Improving a Minibinder for the Endoribonuclease YbeY, One Candidate at a Time

The target is the endoribonuclease YbeY from Dehalococcoides mccartyi, and the binder is a small designed protein.

Target sequence: MILFRHMEINIIVKPPFKKLVSAQFLKKIASETLKAQAADPSSELGIVITGQEEIKELNCKYRQLDEPTDVLSFYMLEENPENLTAPDDFPTPPDEATHLGEVIISYPQAELQAGAAGHSVNHELAFLLIHGVLHLLGYDHHETAAEAVMKSHQDIAMKHIREILE
Starting binder sequence: MRIKNLEEFDEVAQRLLRAAFRKRARAEGLDPEKTDFEIVDQEFDKDSGLVRYTWKQKVEDGEAEGSGSFVLNPKH

Folding the sequences together gives this model.
Amino acid sequence: MILFRHMEINIIVKPPFKKLVSAQFLKKIASETLKAQAADPSSELGIVITGQEEIKELNCKYRQLDEPTDVLSFYMLEENPENLTAPDDFPTPPDEATHLGEVIISYPQAELQAGAAGHSVNHELAFLLIHGVLHLLGYDHHETAAEAVMKSHQDIAMKHIREILE
Amino acid sequence: MRIKNLEEFDEVAQRLLRAAFRKRARAEGLDPEKTDFEIVDQEFDKDSGLVRYTWKQKVEDGEAEGSGSFVLNPKH
């Protein structure tokens, strides 16, 4: 028996934004990014498009900043990693899915930034979504060298999806 | 699947925790839809940005327990 495993990208667009944002567009951006990064094909990802108030509440609670932001990423760490050191425990089922995390984007903030940058909201949403996905894959920008690597991957991804934006 | 005390978390964190517990049930060879868990405690560490939690699960001869964590990556 052959087991099919598929990327599962679960998208929630909050009601005020449903007519403004295509879930299918977001799914395509995320799946192309994961493929380009050679992510496990059975990976899972959540995406939420929301408003300024909800993302501000998350930013305040988790970053101690009482202001909106454009994108936040939440990811899980390995559970009980110290319990997984024994070699006789290491067969991992090949069909086990890995949930990378959740990417939360403020549509109103993306709209403001798109206007300021002179490009479409879809372009900005794609940029923010790719940024969030790269964070879930372990990229960061705490240091100059890491920032340069993440920016390089960001630029490559944006170039790759240019036809989708057009 | 029922996860006791899940409602104490944001909707975003609830989605992460559901995924983690489904994975945990599958790793034990259990049906995720028929496996229940309880979140026992949680702690937010402002310095590291981690939310740590502990959990337990009833099994045939007692309770299994463990811990996990998740983190918010800042924008940029």

Nothing here was measured: the structures are modelled, and each change in binding reflects how a structure prediction model rated that variant's interface.

The first candidate carried Leu16→Phe. The likely effect of this mutation was that binding got neither stronger nor weaker, so the starting binder remained the parent. Position 16 lies in the binder's first helix, where Leu16 touched Phe74, Gly101 and Glu102 of the target. The larger, aromatic Phe16 kept those contacts and added Tyr75, Met76 and His99. The binder also shifted on the target, and its Val12 lost contact with target Glu102. The extra contacts at position 16 may have been offset by changes elsewhere.

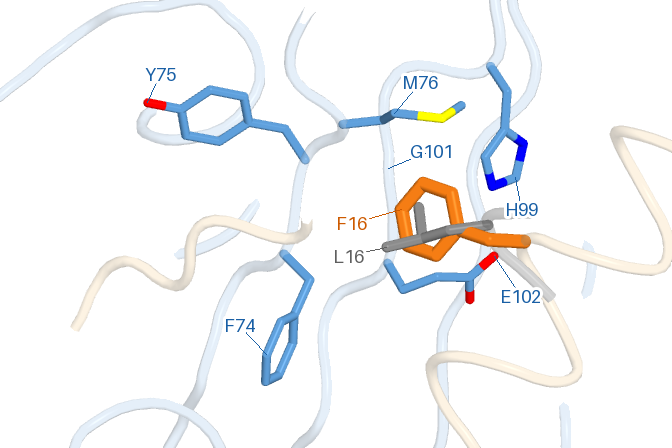
Close-up of Leu16→Phe, with the old side chain in gray, the new one in orange, and target residues Phe74, Tyr75, Met76, His99, Gly101 and Glu102 in blue. In every panel, a dashed line is a polar contact in that particular model; the text follows the consensus of the predictions, so the two can differ.

The next candidate combined Lys23→Glu/Asp61→Ser. On this prediction, the pair would make binding stronger, and both mutations were carried into a new parent. Residue 23 is further along the same helix. Lys23 had rested against target Glu96, whereas Glu23 hydrogen-bonded to the backbone of target Thr98 and His99 and touched Thr98. Those polar contacts may account for the gain. Residue 61, in a binder loop, had no steady contact with the target before or after, but Ser61 was not tested alone, so the credit cannot be divided.

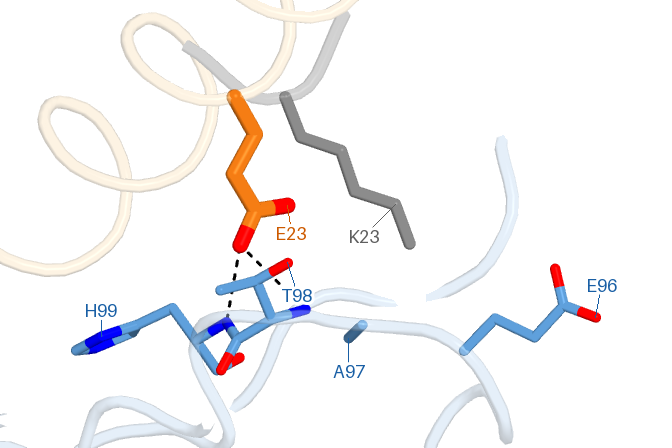
Close-up of Lys23→Glu, with target residues Glu96, Ala97, Thr98 and His99.

Then came Asn73→Val, which was logged as likely on par with the parent and was not carried forward. Position 73 is on the binder's third strand, beside the target's own strands. Asn73 shared a backbone-to-backbone hydrogen bond with target Ser73 and touched target Tyr75 and Phe90. Val73 lost that hydrogen bond but kept both side-chain contacts. Since Tyr75 and Phe90 are aromatic, a nonpolar valine was probably an adequate neighbor for them.

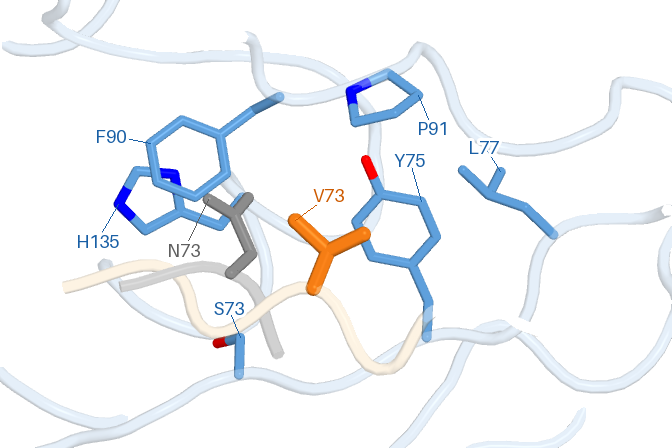
Close-up of Asn73→Val, with target residues Ser73, Tyr75, Leu77, Phe90, Pro91 and His135.

Another candidate paired Arg15→Ser/Arg22→Lys. The double variant was thought to leave this binder less able to bind the target, and the parent stayed. Both residues are in the first helix. Arg15 had formed a salt bridge with target Glu102 and touched target Ile12; the short, uncharged Ser15 kept only a hydrogen bond and contact with Glu102. Arg22 had formed a salt bridge with target Glu44, while Lys22 had no steady contact. The loss of paired charges probably hurt, though the two positions cannot be separated here.

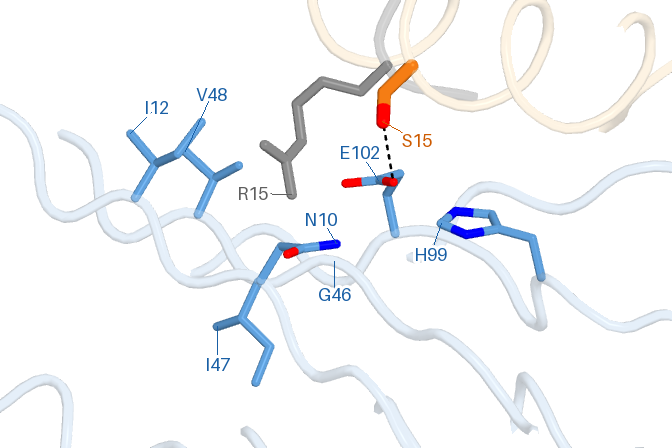
Close-up of Arg15→Ser, with target residues Asn10, Ile12, Gly46, Ile47, Val48, His99 and Glu102.

Leu16→Met/Lys46→Arg followed. If tested, this pair should come out behind the parent, which was kept. In this parent, Leu16 touched target Phe74, Tyr75 and Met76. Met16 kept the last two, lost Phe74, and reached Gly101 and Glu102 instead. Arg46, in a binder loop, made only marginal contact with the target, much as Lys46 had. The binder shifted too: Val12 lost target Ile104, Arg15 lost target Ile12, and Glu23 lost its hydrogen bond to the backbone of target Thr98. The lost contact with Phe74 may have mattered, but this pair could not settle it.

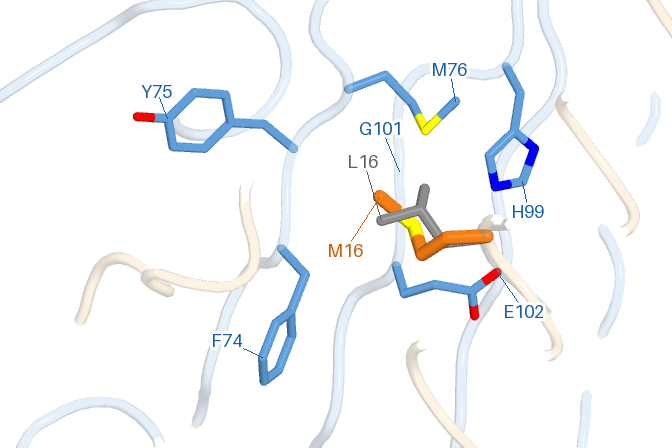
Close-up of Leu16→Met, with target residues Phe74, Tyr75, Met76, His99, Gly101 and Glu102.

The next candidate held Arg15→Pro/Glu23→Gln. The likely effect of this pair was that binding got much weaker, so neither mutation was kept. Pro15 still touched target Glu102 but could not form the salt bridge that Arg15 had made, and contact with target Ile12 disappeared. Gln23 lost the hydrogen bonds of Glu23 to the backbone of Thr98 and His99, leaving only slight contact with that target loop. Binder Phe70 also lost target Tyr62. Removing the positive charge opposite Glu102 is a plausible contributor, but the pair hides each mutation's share.

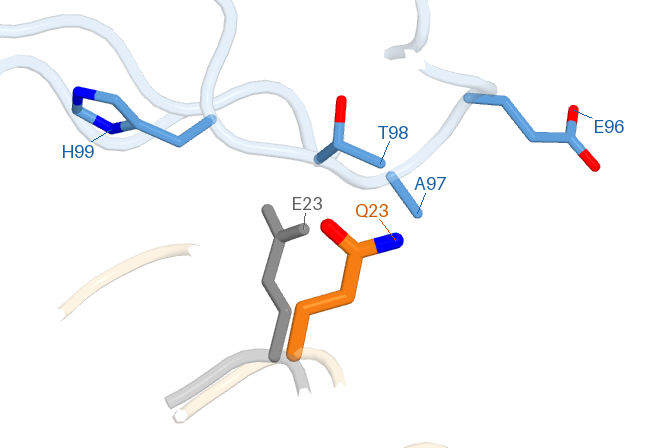
Close-up of Glu23→Gln, with target residues Glu96, Ala97, Thr98 and His99.

After that came Val12→Met/Phe44→Glu. On this prediction, the two together would make binding weaker, and the parent was unchanged. Val12, in the first helix, touched target Phe74, Glu102 and Ile104; the longer Met12 kept Phe74 and Ile104 but lost Glu102. Phe44, on the binder's first strand, had rested against target Tyr62, and Glu44 made no steady contact at all. A charged side chain is probably a poor substitute for an aromatic one beside Tyr62, though the change at position 12 may also have contributed.

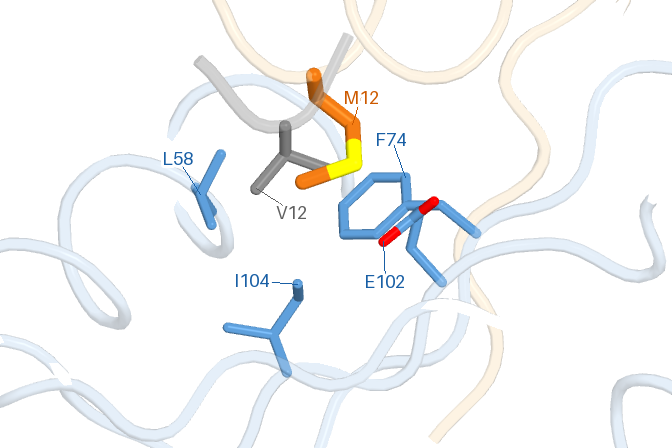
Close-up of Val12→Met, with target residues Leu58, Phe74, Glu102 and Ile104.

A single mutation followed, Lys46→Ile. The candidate was logged as likely on par with the parent, and it was set aside. Lys46 had made only marginal contact with target Gln64, while Ile46 rested against target Lys61. The binder shifted, with mixed results. Val71 and Asn73 gained backbone-to-backbone hydrogen bonds with target Leu77 and Tyr75, and Val71 also met target Glu79. Against that, Leu16 lost target Phe74, Leu50 lost target Leu77, and Val51 lost target Tyr62. These gains and losses may roughly have canceled.

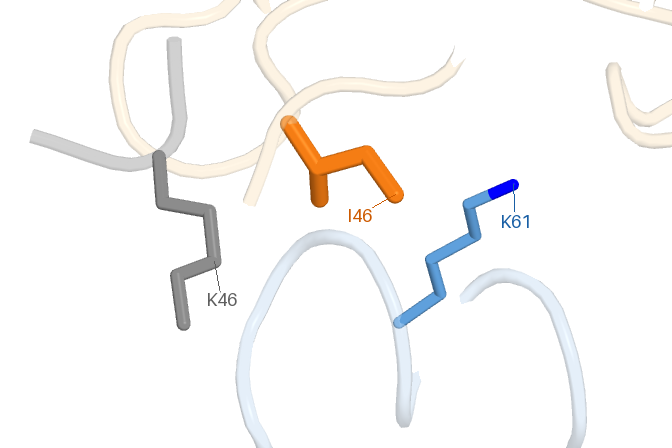
Close-up of Lys46→Ile, with the old binder laid onto the new pose and target residue Lys61.

The next candidate carried Glu60→Pro/Phe70→Leu. It was thought to leave this binder better able to bind the target, and both mutations entered a new parent. Residue 60 is in a binder loop and had no steady contact with the target in either form. Phe70, on the third strand, had touched target Tyr62, Phe74 and Met76, whereas the smaller Leu70 made only slight contact with Met76. Leu50 also lost target Leu77, and Lys75 lost target His131. The contacts therefore do not explain the predicted gain, and neither mutation can claim it alone.

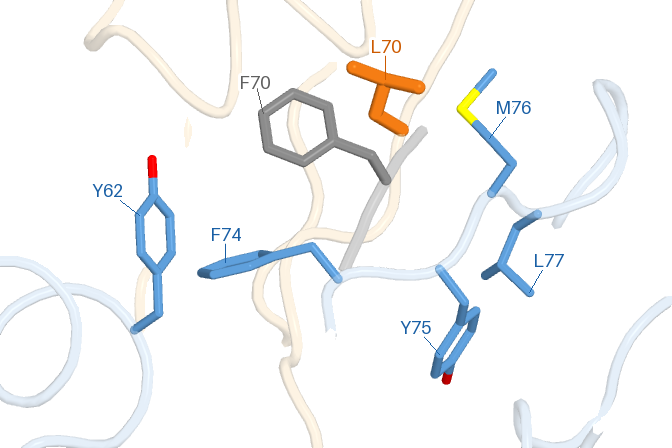
Close-up of Phe70→Leu, with target residues Tyr62, Phe74, Tyr75, Met76 and Leu77.

Pro74→Val came next. If tested, this candidate should come out ahead of the parent, and Val74 was carried forward. Position 74 is near the end of the third strand. Both side chains touched the same target residues: Tyr62, Arg63, Leu72 and Phe74. The differences lay elsewhere on that strand, where Ser69 gained a backbone-to-backbone hydrogen bond with target Glu79, Leu70 met target Glu78, and Val71 met Glu79. Those added contacts may explain the gain, which belongs to this mutation because it was made alone.

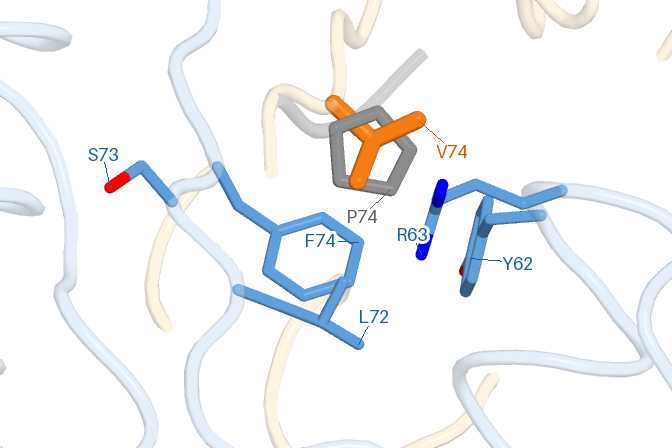
Close-up of Pro74→Val, with target residues Tyr62, Arg63, Leu72, Ser73 and Phe74.

Leu16→Met was then tried by itself. The likely effect of the mutation was that binding got weaker, and leucine stayed in the parent. Leu16 now touched target Phe74, Met76 and Gly101. Met16 kept Met76 and Gly101 and added Tyr75 and His99, but again lost Phe74. In the shifted pose, Asp10 lost target Tyr62 and Tyr53 lost target Met76, despite a new salt bridge between Arg22 and target Glu44. Because flexible methionine missed Phe74 both times it was tried, that lost nonpolar contact is a reasonable suspect.

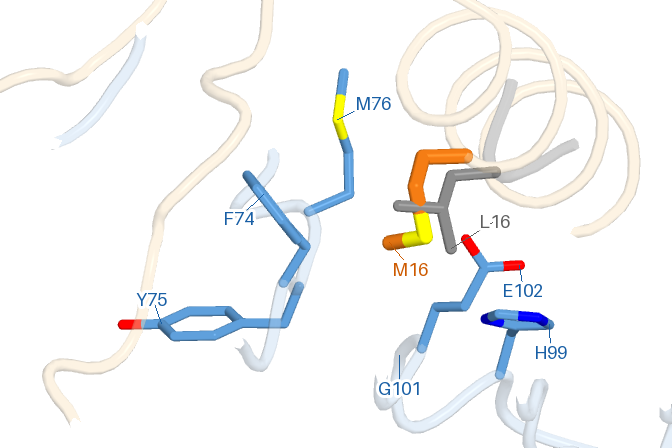
Close-up of Leu16→Met in the later parent, with target residues Phe74, Tyr75, Met76, His99, Gly101 and Glu102.

Phe44→Tyr/Asn73→Val formed the next candidate. On this prediction, the pair would make binding no different, and the parent was retained. Phe44 had touched target Lys61 and Tyr62; Tyr44 instead hydrogen-bonded to target Gln64 and rested against it. Val73 kept the backbone-to-backbone hydrogen bond and contact with target Tyr75, and added Leu77. Leu16 lost target Met76. The new polar contact with Gln64 may have made up for what Phe44 gave up.

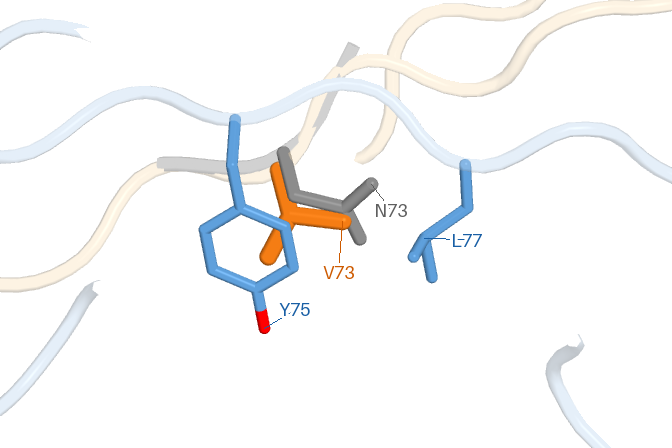
Close-up of Asn73→Val in the later parent, with target residues Tyr75 and Leu77.

Another pair was Glu23→Arg/Phe44→Met. It was logged as likely on par with the parent, so neither change was kept. In this parent Glu23 made only slight contact with target Thr98. Arg23 turned to target Glu96, whose opposite charge should suit it. Met44, also nonpolar, kept Phe44's contacts with target Lys61 and Tyr62, which may be why the swap was tolerated.

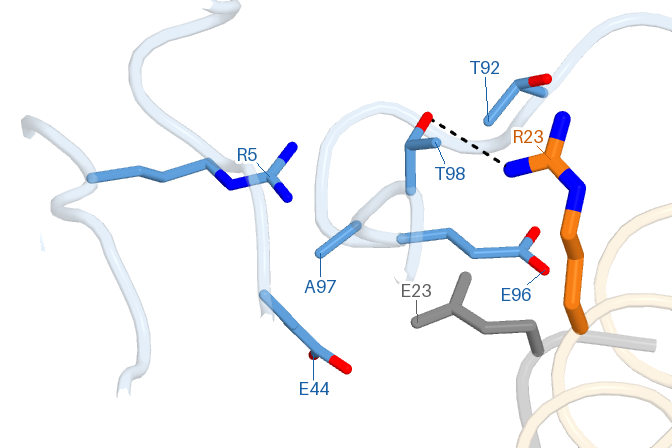
Close-up of Glu23→Arg, with target residues Arg5, Glu44, Thr92, Glu96, Ala97 and Thr98.

Glu28→Leu/Asp47→Asn came next. The double variant was thought to leave this binder just as able to bind the target, and the parent stood. Residue 28 is in the first helix and residue 47 in a loop, and neither had steady contact with the target before or after. Arg22 gained a salt bridge with target Glu44, without a visible benefit. With both changes away from the interface, little effect is unsurprising.

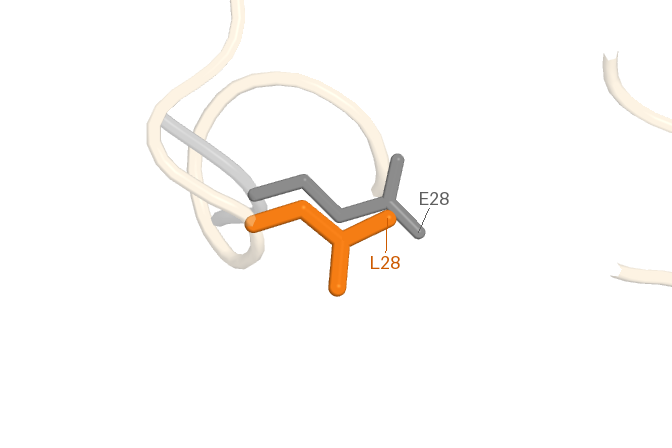
Close-up of Glu28→Leu, where no target residue is close enough to be drawn.

The following candidate joined Leu16→Phe/Phe44→Leu. If tested, it should come out far behind the parent, which was kept. Phe16 touched target Tyr75, Met76 and Gly101 but, unlike in its first trial, lost Phe74. Leu44 lost target Tyr62 and made only slight contact with Lys61 and Gln64. Elsewhere, Leu17 lost target Met76, Ser69 lost its backbone-to-backbone hydrogen bond with target Glu79, and Leu70 lost target Glu78. Leucine's smaller, non-aromatic side chain may have covered Tyr62 poorly, but the blame cannot be divided between the mutations.

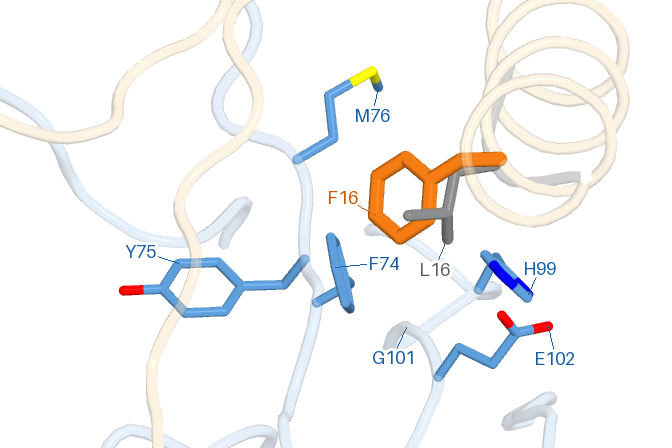
Close-up of Leu16→Phe in the later parent, with target residues Phe74, Tyr75, Met76, His99, Gly101 and Glu102.

Leu70→Thr/Val71→Thr was the last candidate. Its likely effect was that binding got neither stronger nor weaker, so the parent held. Thr70 gave up contact with target Met76 and Glu78 but hydrogen-bonded to the backbone of target Leu77. Thr71 kept its backbone-to-backbone hydrogen bond with Leu77 and added a hydrogen bond to target Glu79. Meanwhile, Arg24 lost its salt bridge with target Glu78, and Ser69 lost its backbone-to-backbone hydrogen bond with Glu79. New polar contacts may have offset these losses.

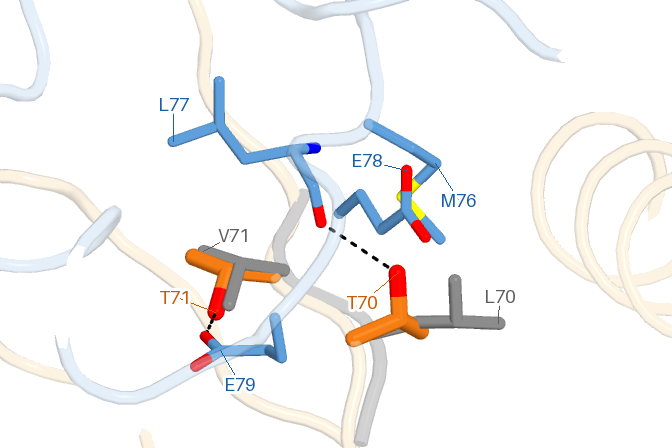
Close-up of Leu70→Thr/Val71→Thr, with target residues Met76, Leu77, Glu78 and Glu79.

The best design overall was therefore the Pro74→Val candidate, which also carried Lys23→Glu, Glu60→Pro, Asp61→Ser and Phe70→Leu. It was predicted to bind far better than the starting binder, and its modelled interface was a confident one.

Final binder sequence: MRIKNLEEFDEVAQRLLRAAFRERARAEGLDPEKTDFEIVDQEFDKDSGLVRYTWKQKVPSGEAEGSGSLVLNVKH

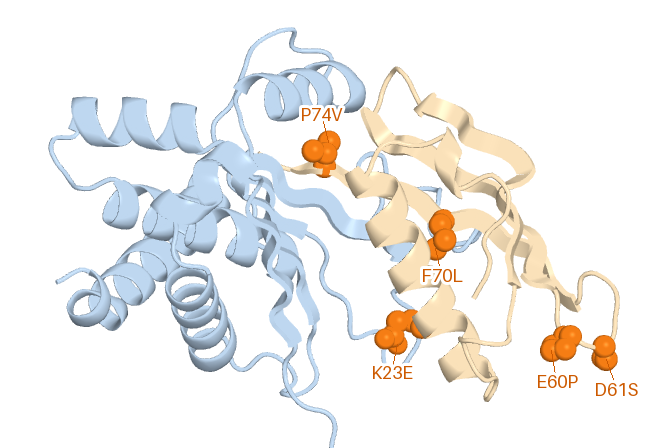
The whole final complex, with the target in pale blue, the binder in pale orange, and side chains that differ from the starting binder shown as orange spheres.

Taken together, the predictions favor a binder with a helix that offers both nonpolar and positively charged side chains, and a strand that pairs with the target's edge around Ser73 to Glu79. On the helix, position 15 seems to want arginine opposite target Glu102: both replacements lost the salt bridge and were predicted to be worse, though each came with a second mutation. Position 16 favors leucine. Methionine alone was predicted to weaken binding, while phenylalanine held level once and fell far behind when paired with Phe44→Leu. The poorer variants there all lost target Phe74, but the Lys46→Ile candidate lost that contact too and stayed level, so it is not the whole story.

Position 44 should suit the surface around target Lys61, Tyr62 and Gln64. Phenylalanine, tyrosine and methionine all looked acceptable there; glutamate and leucine appeared only in weaker pairs. On the third strand, valine is the clearest choice at position 74, next to target Tyr62, Arg63, Leu72 and Phe74. Positions 70, 71 and 73 tolerated the changes tried, provided that nonpolar contacts or hydrogen bonds remained. Position 23 is less settled, since glutamate helped as part of a pair but arginine later did equally well in another.

Asp10, which forms a salt bridge with target Lys61, and Lys75, which forms one with target Asp140, look worth keeping, although neither was varied. What the predictions advise against is removing the charge at position 15, placing methionine at position 16, or putting an acidic side chain beside target Tyr62. They also caution against judging a mutation by the amount of contact alone: Phe70→Leu touched less of the target, yet belonged to a pair predicted to bind better.